Client: The target is a rhodanese domain-containing protein from Pseudomonadota: MFIDVRTRTEAMFVGMPSAVDALVPFVETEDLMTTWDNARSAYKLEPVQDFVPEINRRLKEKQLTKEDIVVLICRSGDRSSRAVNRLAEDGFKRVYTVADGFEGDMSKDGRRNVNGWKNADLPWSYKLDKSKMYFAK

The starting minibinder is: MSYEELVAEALAAARSPEERAAIERPASGEMTPEEKEVIRLLYRLQGGSVETYETFARRMPGRLLSAEEVRLEEESGSGALRRLAKFRAALSR

Predicted structure:
């Protein structure tokens, strides 16, 4: 199973790897995005409380278990590395991260043109599939 | 800084034989059976791809890290395995 753990807005505006089975955000913005994170120079992101339950639901849809391969991808590798640890702590046996992420690292001039799935021209698209998307409840 | 210099720095900071092996394995150029299995899975999942498996697969080695490799990096405190993987991914573009 291949899981994108980015925010919904990242998937919507930046695109997604073609091979992704589902978007399951590890962190998300607040509903109204009212809080600034000074250390990150961005709107504050909070842990998604149903992260593991949602991954388990997606596994069941595919008749998969915690014994099966799960690959995670985020923007640049930081979120997906934390998410891999979170899944391993919950008994997932074969979890991997895409270390450079979808967009990759930021260059010194503030652009993401160094590495990443998208820059490598690995299969990706702006076209979203609703059945793969995340809907909070 | 070169990839070889990064490997040398990582090896100098390595705390265990397991960490050293994880640092050195990608430099050999060999994919593990597990890495091959993951890459085949990712290729299959994209369904109806216009590119060949060989074209896809050659860009994938070195950018994948297992949960165990992430844990080894965290125990050392170095960040070396992720940094090396990101460097390899840049080289395979």

Consultant: All structures and outcomes here are computed by a model, so real binding may differ.

Client: What does Leu42Ser + Ala67Met + Ala85Gly do to the binder?

Consultant: Leu42 rests against the target's Phe2 and Val71, Ala67 touches Val84 and shares a backbone hydrogen bond with Val95, and Ala85 grazes Ala99. The mutant is far less likely to bind, by the model, and has no reliable placement. Serine may strip a hydrophobic contact and glycine loosen a helix, but their effects cannot be separated.

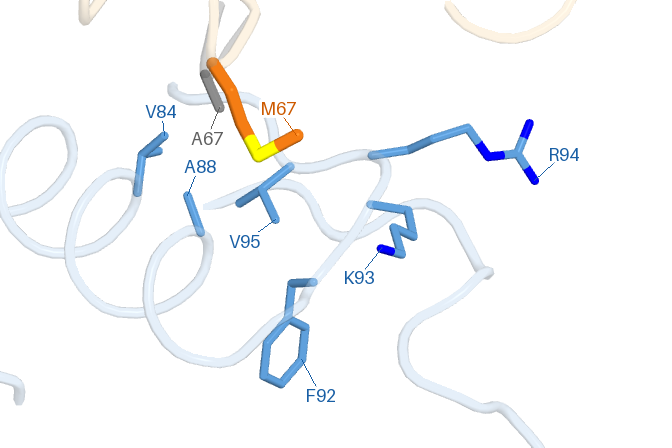
Ala67Met near the target's Val84, Ala88 and Val95, with the old side chain gray, the new one orange and target residues blue. Each close-up shows one of several predicted models, with close polar atoms joined by dashes; the text goes by what most predictions agree on, which may be fewer bonds.

Client: And Phe56Trp + Leu65Phe + Ala90Pro?

Consultant: Phe56 lies against the target's Trp117, Leu122 and Pro123. Leu65, in the binder's strand, pairs with Thr97's backbone and touches Ala99, while Ala90 brushes Val114 and Asn115. The predicted loss is large, with no convincing complex. Larger rings may crowd the interface, and proline could break its helix.

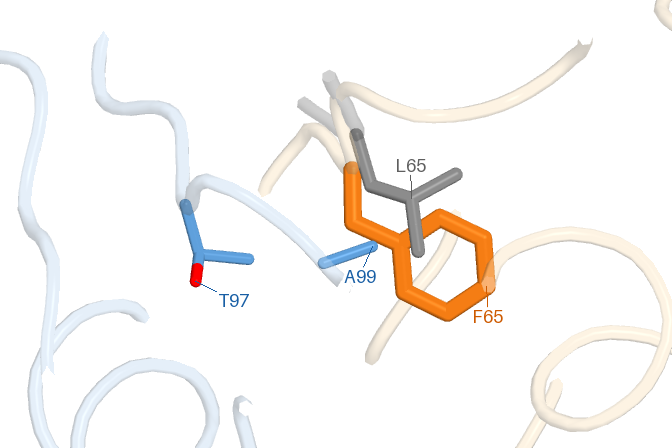
Leu65Phe beside the target's Thr97 and Ala99.

Client: What about Leu42Pro + Arg59His + Leu64Lys?

Consultant: Leu42 covers the target's Phe2 and Val71, Arg59 hydrogen-bonds to Asp121's backbone and touches Leu122, and Leu64 meets Val98. The calculation strongly disfavors this mutant and cannot place it confidently. Proline within a helix is one suspect, and a charge beside nonpolar Val98 another.

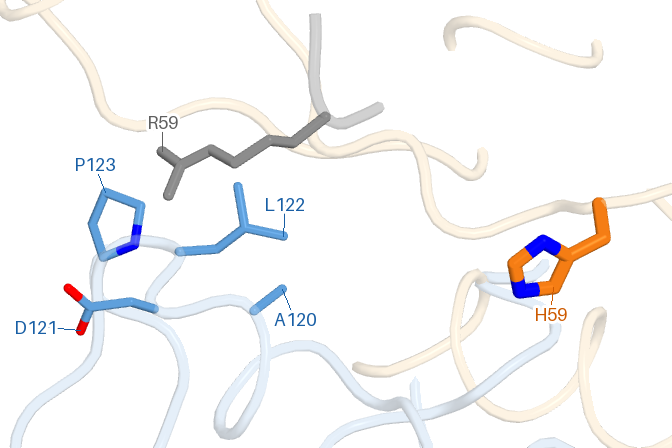
Arg59His, overlaid on the earlier design's pose, near the target's Asp121 and Leu122.

Client: How does Leu65Tyr + Glu74His fare?

Consultant: Leu65 adjoins the target's Thr97 and Ala99, and Glu74 hydrogen-bonds to Asn85. Predicted affinity is lower. Tyr65 keeps the backbone pairing but leans on Thr97 instead of Ala99, and His74 finds no lasting partner. Either change could be responsible.

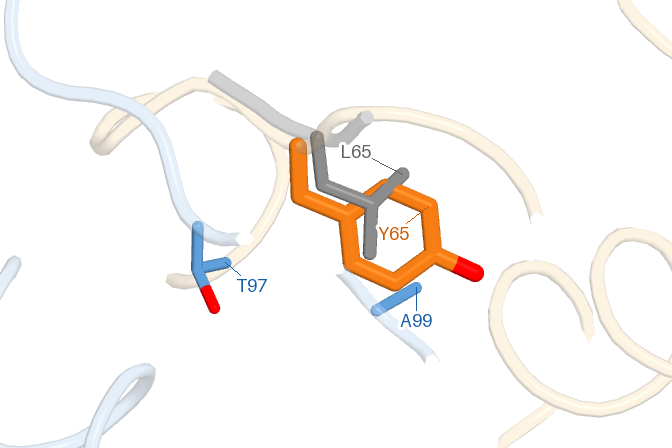
Leu65Tyr with the target's Thr97 and Ala99.

Client: What does Ala67Met do alone?

Consultant: Ala67 starts a helix, by the target's Val84 and Val95. The mutation is predicted to be helpful and gives a new running best. Met67 keeps the backbone bond to Val95 and reaches Ala88, Lys93 and Arg94, probably covering surface that alanine cannot. This points to its companions in the earlier triple mutant as the trouble.

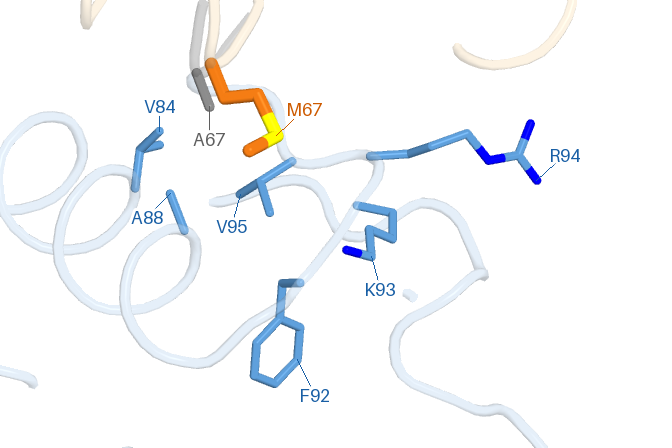
Ala67Met among the target's Ala88, Lys93, Arg94 and Val95.

Client: Suppose we add Leu45Lys?

Consultant: Leu45 sits against the target's Ala19 and Asp21. This mutant is less likely to bind, by the model, although Lys45 keeps those neighbors and forms a salt bridge with Asp21. The ion pair may not repay the cost of shedding water and giving up leucine's nonpolar shape.

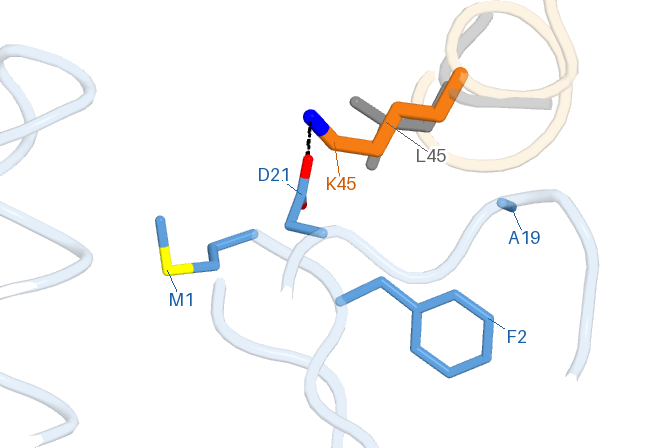
Leu45Lys near the target's Ala19 and Asp21.

Client: And Leu65Arg?

Consultant: Leu65 pairs with the target's Thr97 and touches Ala99. Predicted affinity is much lower. Arg65 retains both interactions, but the binder's Leu64 leaves Val98 and its Lys86 loses a hydrogen bond to Asn115. A long, charged side chain may unsettle a site better suited to a compact, nonpolar one.

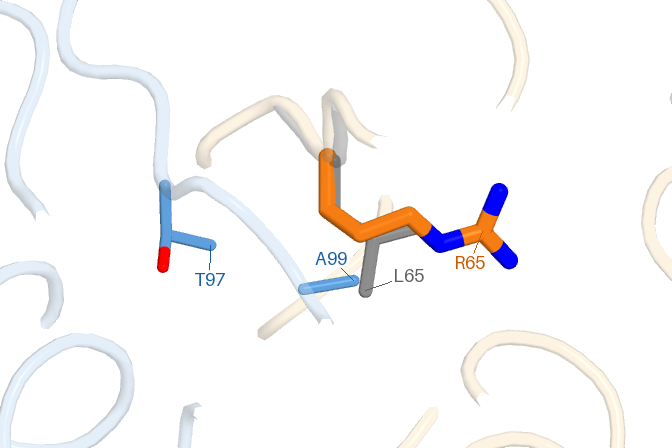
Leu65Arg next to the target's Thr97 and Ala99.

Client: What happens with Pro26Ile + Met67Ala?

Consultant: Pro26 has no regular target contact, while Met67 spans the target's Ala88, Lys93, Arg94 and Val95. The pair is a predicted gain and becomes the running best. Ala67 keeps only the backbone bond, and Ile26 stays off the interface. With alanine restored, Pro26Ile is the sole difference from the start, so it earns the credit, perhaps by steadying its helix.

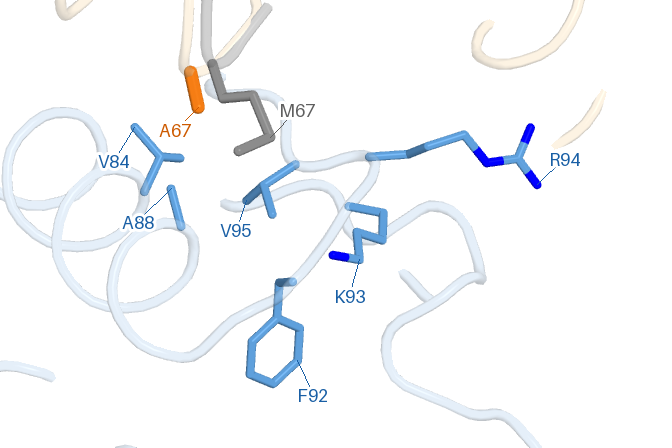
Met67Ala near the target's Val84, Ala88 and Val95.

Client: How about Arg59Tyr + Ser66Trp + Val70Asn?

Consultant: Arg59 now hydrogen-bonds to the backbone of the target's Ala120 and Asp121, Ser66 touches Tyr96, and Val70 meets Ser81. The mutant is strongly disfavored by the calculation. Tyr59 bonds to Asp100 and Trp117 instead, Trp66 stays by Tyr96, and Asn70 adds Val84. The binder's Met60 and Arg63 both leave Leu122, so the new contacts may come at the expense of fit.

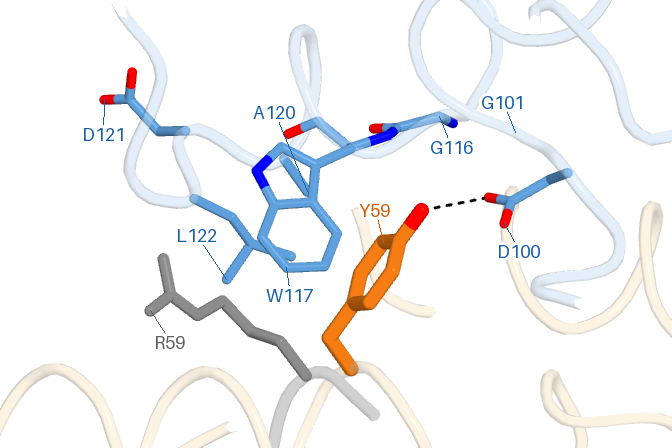
Arg59Tyr among the target's Asp100, Trp117, Ala120 and Leu122.

Client: What of Leu45Lys + Ser92Leu?

Consultant: Leu45 contacts the target's Ala19 and Asp21, while Ser92 has no stable partner. The combination is predicted to be harmful. Lys45 again forms its salt bridge, and Leu92 engages nothing on the target. Given its result alone, the lysine is the likelier cause.

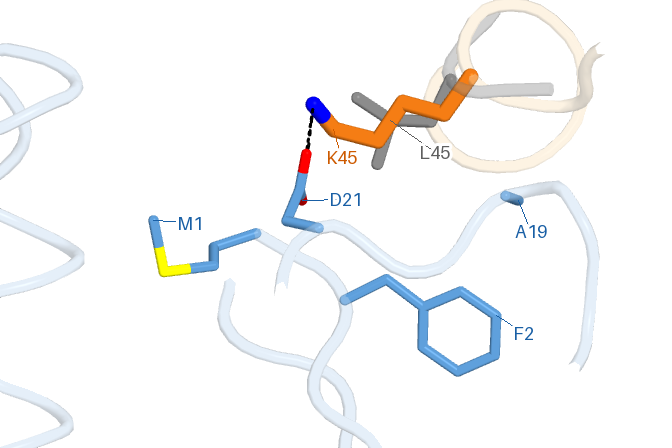
Leu45Lys beside the target's Ala19 and Asp21.

Client: And Arg82Lys?

Consultant: Arg82 forms a salt bridge with the target's Asp78. Predicted affinity is about the same, and the running best keeps arginine. Lys82 trades the bridge for a hydrogen bond to Ser81, suggesting that this ion pair is replaceable.

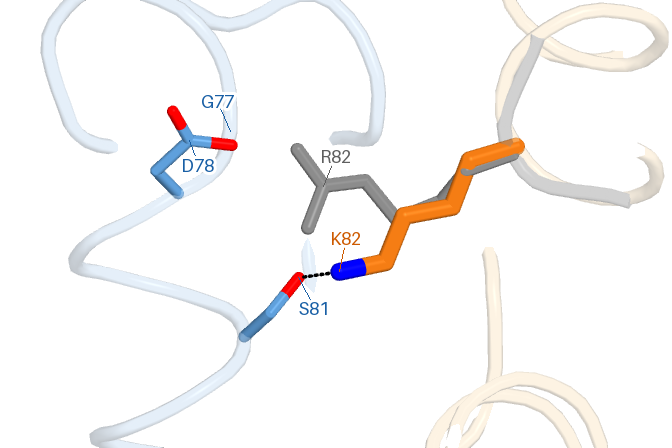
Arg82Lys near the target's Asp78 and Ser81.

Client: What does Val38Asn + Phe56Leu + Arg63Lys do?

Consultant: Val38 nestles against the target's Ile69 and Tyr96, and Phe56 against Trp117, Leu122 and Pro123. Arg63 pairs with Ala99's backbone, forms a salt bridge with Asp100 and touches Leu122. Together the mutations bring a large predicted loss. Asn38 loses Ile69, Leu56 keeps only Leu122, and Lys63 holds its polar bonds but leaves Leu122. Thinner hydrophobic packing is a plausible cause.

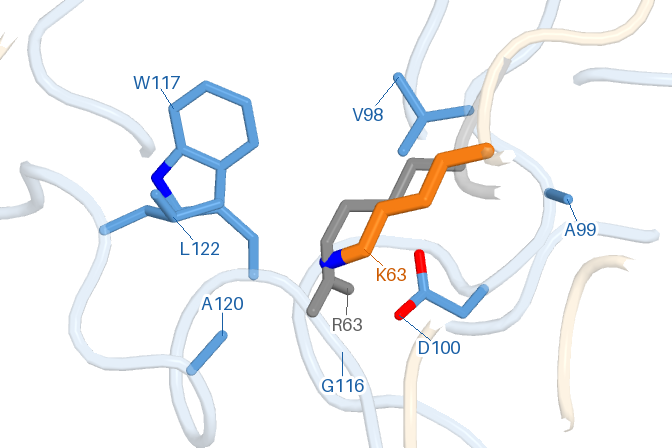
Arg63Lys with the target's Ala99, Asp100 and Leu122.

Client: And Phe56Ile by itself?

Consultant: Phe56's ring covers the target's Trp117, Leu122 and Pro123. The mutant is much less likely to bind, by the model. Ile56 holds none of these contacts, and the binder's Met60 also slips off Leu122. Being hydrophobic is apparently not enough here, and the ring's reach and flat shape seem to matter.

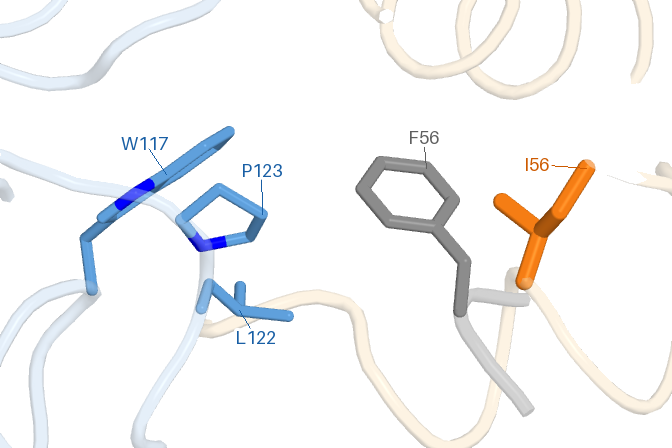
Phe56Ile near the target's Trp117, Leu122 and Pro123.

Client: What about Tyr3Leu + Met31Gln + Glu73Asp?

Consultant: None of these binder residues consistently touches the target. The calculation favors the mutant, making it the running best. The replacements also stay off the interface, while the binder's Lys86 regains its bond to Asn115 and its Arg93 switches from Asn119 to Asn113. An indirect effect on the fold is possible, but the contacts give no clear explanation or single cause.

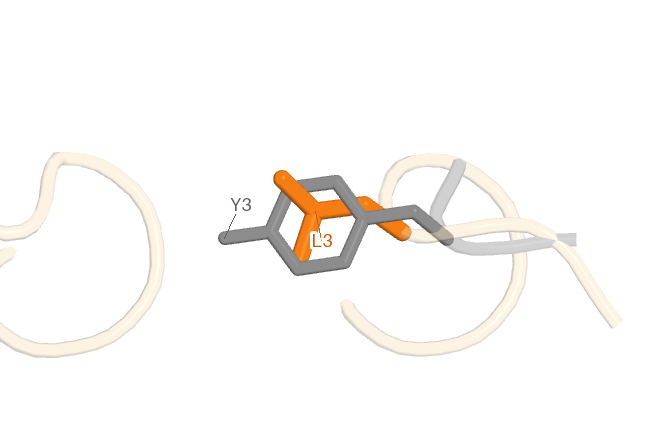
Tyr3Leu, with no target residue close enough to show.

Client: How does Gly62Arg + Arg82Trp do?

Consultant: Gly62, in a loop, skims the target's Ala99, and Arg82 pairs with Asp78. Predicted affinity falls sharply. Arg62 finds no partner, Trp82 lies against Gly77, Ser81 and Ala99, and the binder's Ala67 and Val70 leave Val84. Since Lys82 gives up the salt bridge without penalty, tryptophan's bulk or the loss of glycine's flexibility is more suspect.

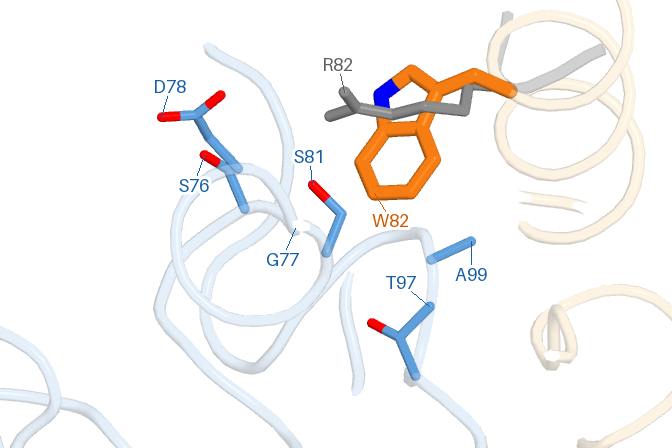
Arg82Trp among the target's Gly77, Asp78, Ser81 and Ala99.

Client: And Leu45Val + Arg63Leu + Arg93Gln?

Consultant: Leu45 touches the target's Ala19 and Asp21, Arg63 engages Ala99, Asp100 and Leu122, and Arg93 hydrogen-bonds to the backbone of Asn113 and Val114. This set is predicted to be very harmful. Val45 reaches only Ala19, Leu63 loses the salt bridge and Leu122, and Gln93 disengages. Each side chain is shorter, so lost reach may matter alongside lost charge.

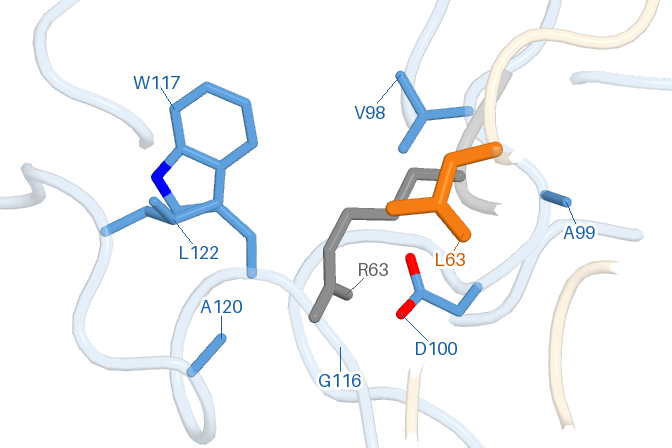
Arg63Leu beside the target's Ala99, Asp100 and Leu122.

Client: What comes of Leu41Met + Leu64Tyr + Leu65Lys?

Consultant: Leu41 leans on the target's Ile69, Leu64 lightly touches Val71, Thr97 and Val98, and Leu65 adjoins Thr97 and Ala99. The calculation heavily disfavors the mutant. Met41 adds Met1 and Tyr64 presses against Val71 and Val98, but Lys65 leaves Ala99. The binder's Leu42 also loses Val71, and its Phe56 loses Trp117. Tyrosine may displace these neighbors, while lysine brings the charge that seemed unwelcome with Arg65.

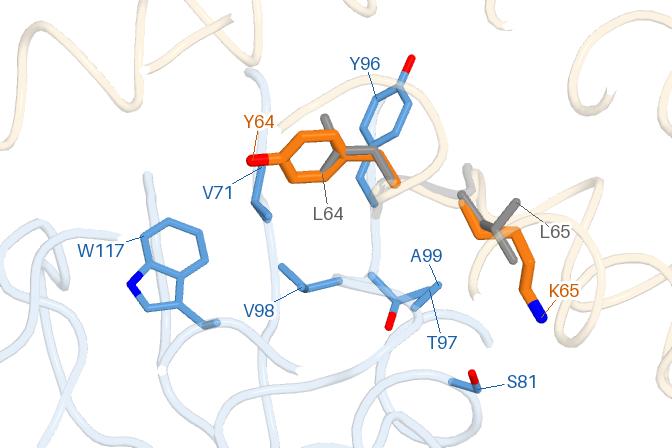
Leu64Tyr and Leu65Lys near the target's Val71, Thr97, Val98 and Ala99.

Client: And Leu41Ile + Phe56Gln + Met60Trp?

Consultant: Leu41 meets the target's Ile69, Phe56 covers Trp117, Leu122 and Pro123, and Met60 touches Leu122. The predicted loss is large. Ile41 keeps Ile69, Gln56 loses contact, and Trp60 spreads over Val98, Trp117 and Leu122. A ring at 60 apparently cannot replace the one at 56, though neither mutation is isolated here.

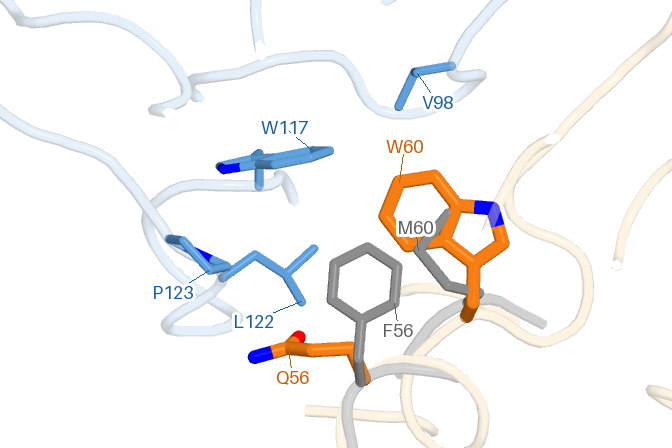
Phe56Gln and Met60Trp by the target's Val98, Trp117, Leu122 and Pro123.

Client: Which design comes out best overall?

Consultant: The one carrying Tyr3Leu + Pro26Ile + Met31Gln + Glu73Asp. It is far more likely to bind than the start, by the model, and its interface is confidently predicted. Its sequence is: MSLEELVAEALAAARSPEERAAIERIASGEQTPEEKEVIRLLYRLQGGSVETYETFARRMPGRLLSAEEVRLDEESGSGALRRLAKFRAALSR

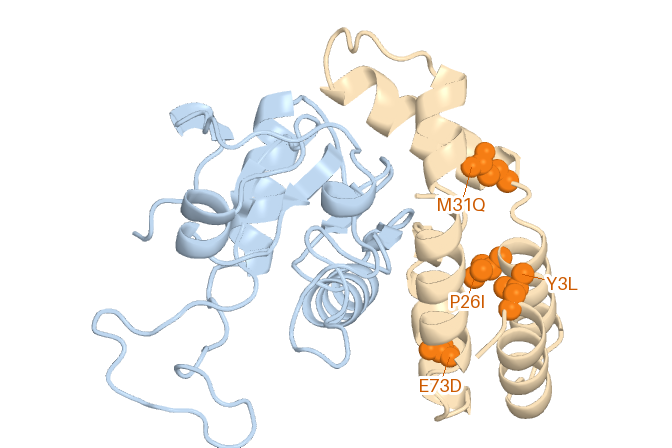
The final complex, with the target pale blue, the binder pale orange and side chains that differ from the start as orange spheres.

Client: So what does this target want from a binder?

Consultant: The predictions favor keeping the original interface and refining the binder around it, since every retained mutation lies off the contact surface.

The clearest preferences are phenylalanine at binder position 56, against the target's Trp117, Leu122 and Pro123, and leucine at 65, where the strand pairs with Thr97. Leucine also beats lysine at 45, despite nearby Asp21. Nonpolar Val38, Leu41 and Leu42 cover the target's Phe2, Ile69, Val71 and Tyr96, though they change only in combinations. Position 67 accepts alanine or methionine, with methionine favored in the direct comparison.

On the polar side, the favored design keeps Arg63 for the target's Asp100, Lys86 for Asp105, Glu37 for Arg94, and Arg59 and Arg93 for backbone hydrogen bonds, although none is tested alone. Position 82 takes arginine or lysine.

The predictions argue against positive charge at 45 or 65 and against replacing Phe56. More tentatively, they disfavor prolines within helices and extra bulky rings at the interface, even when those rings add contacts.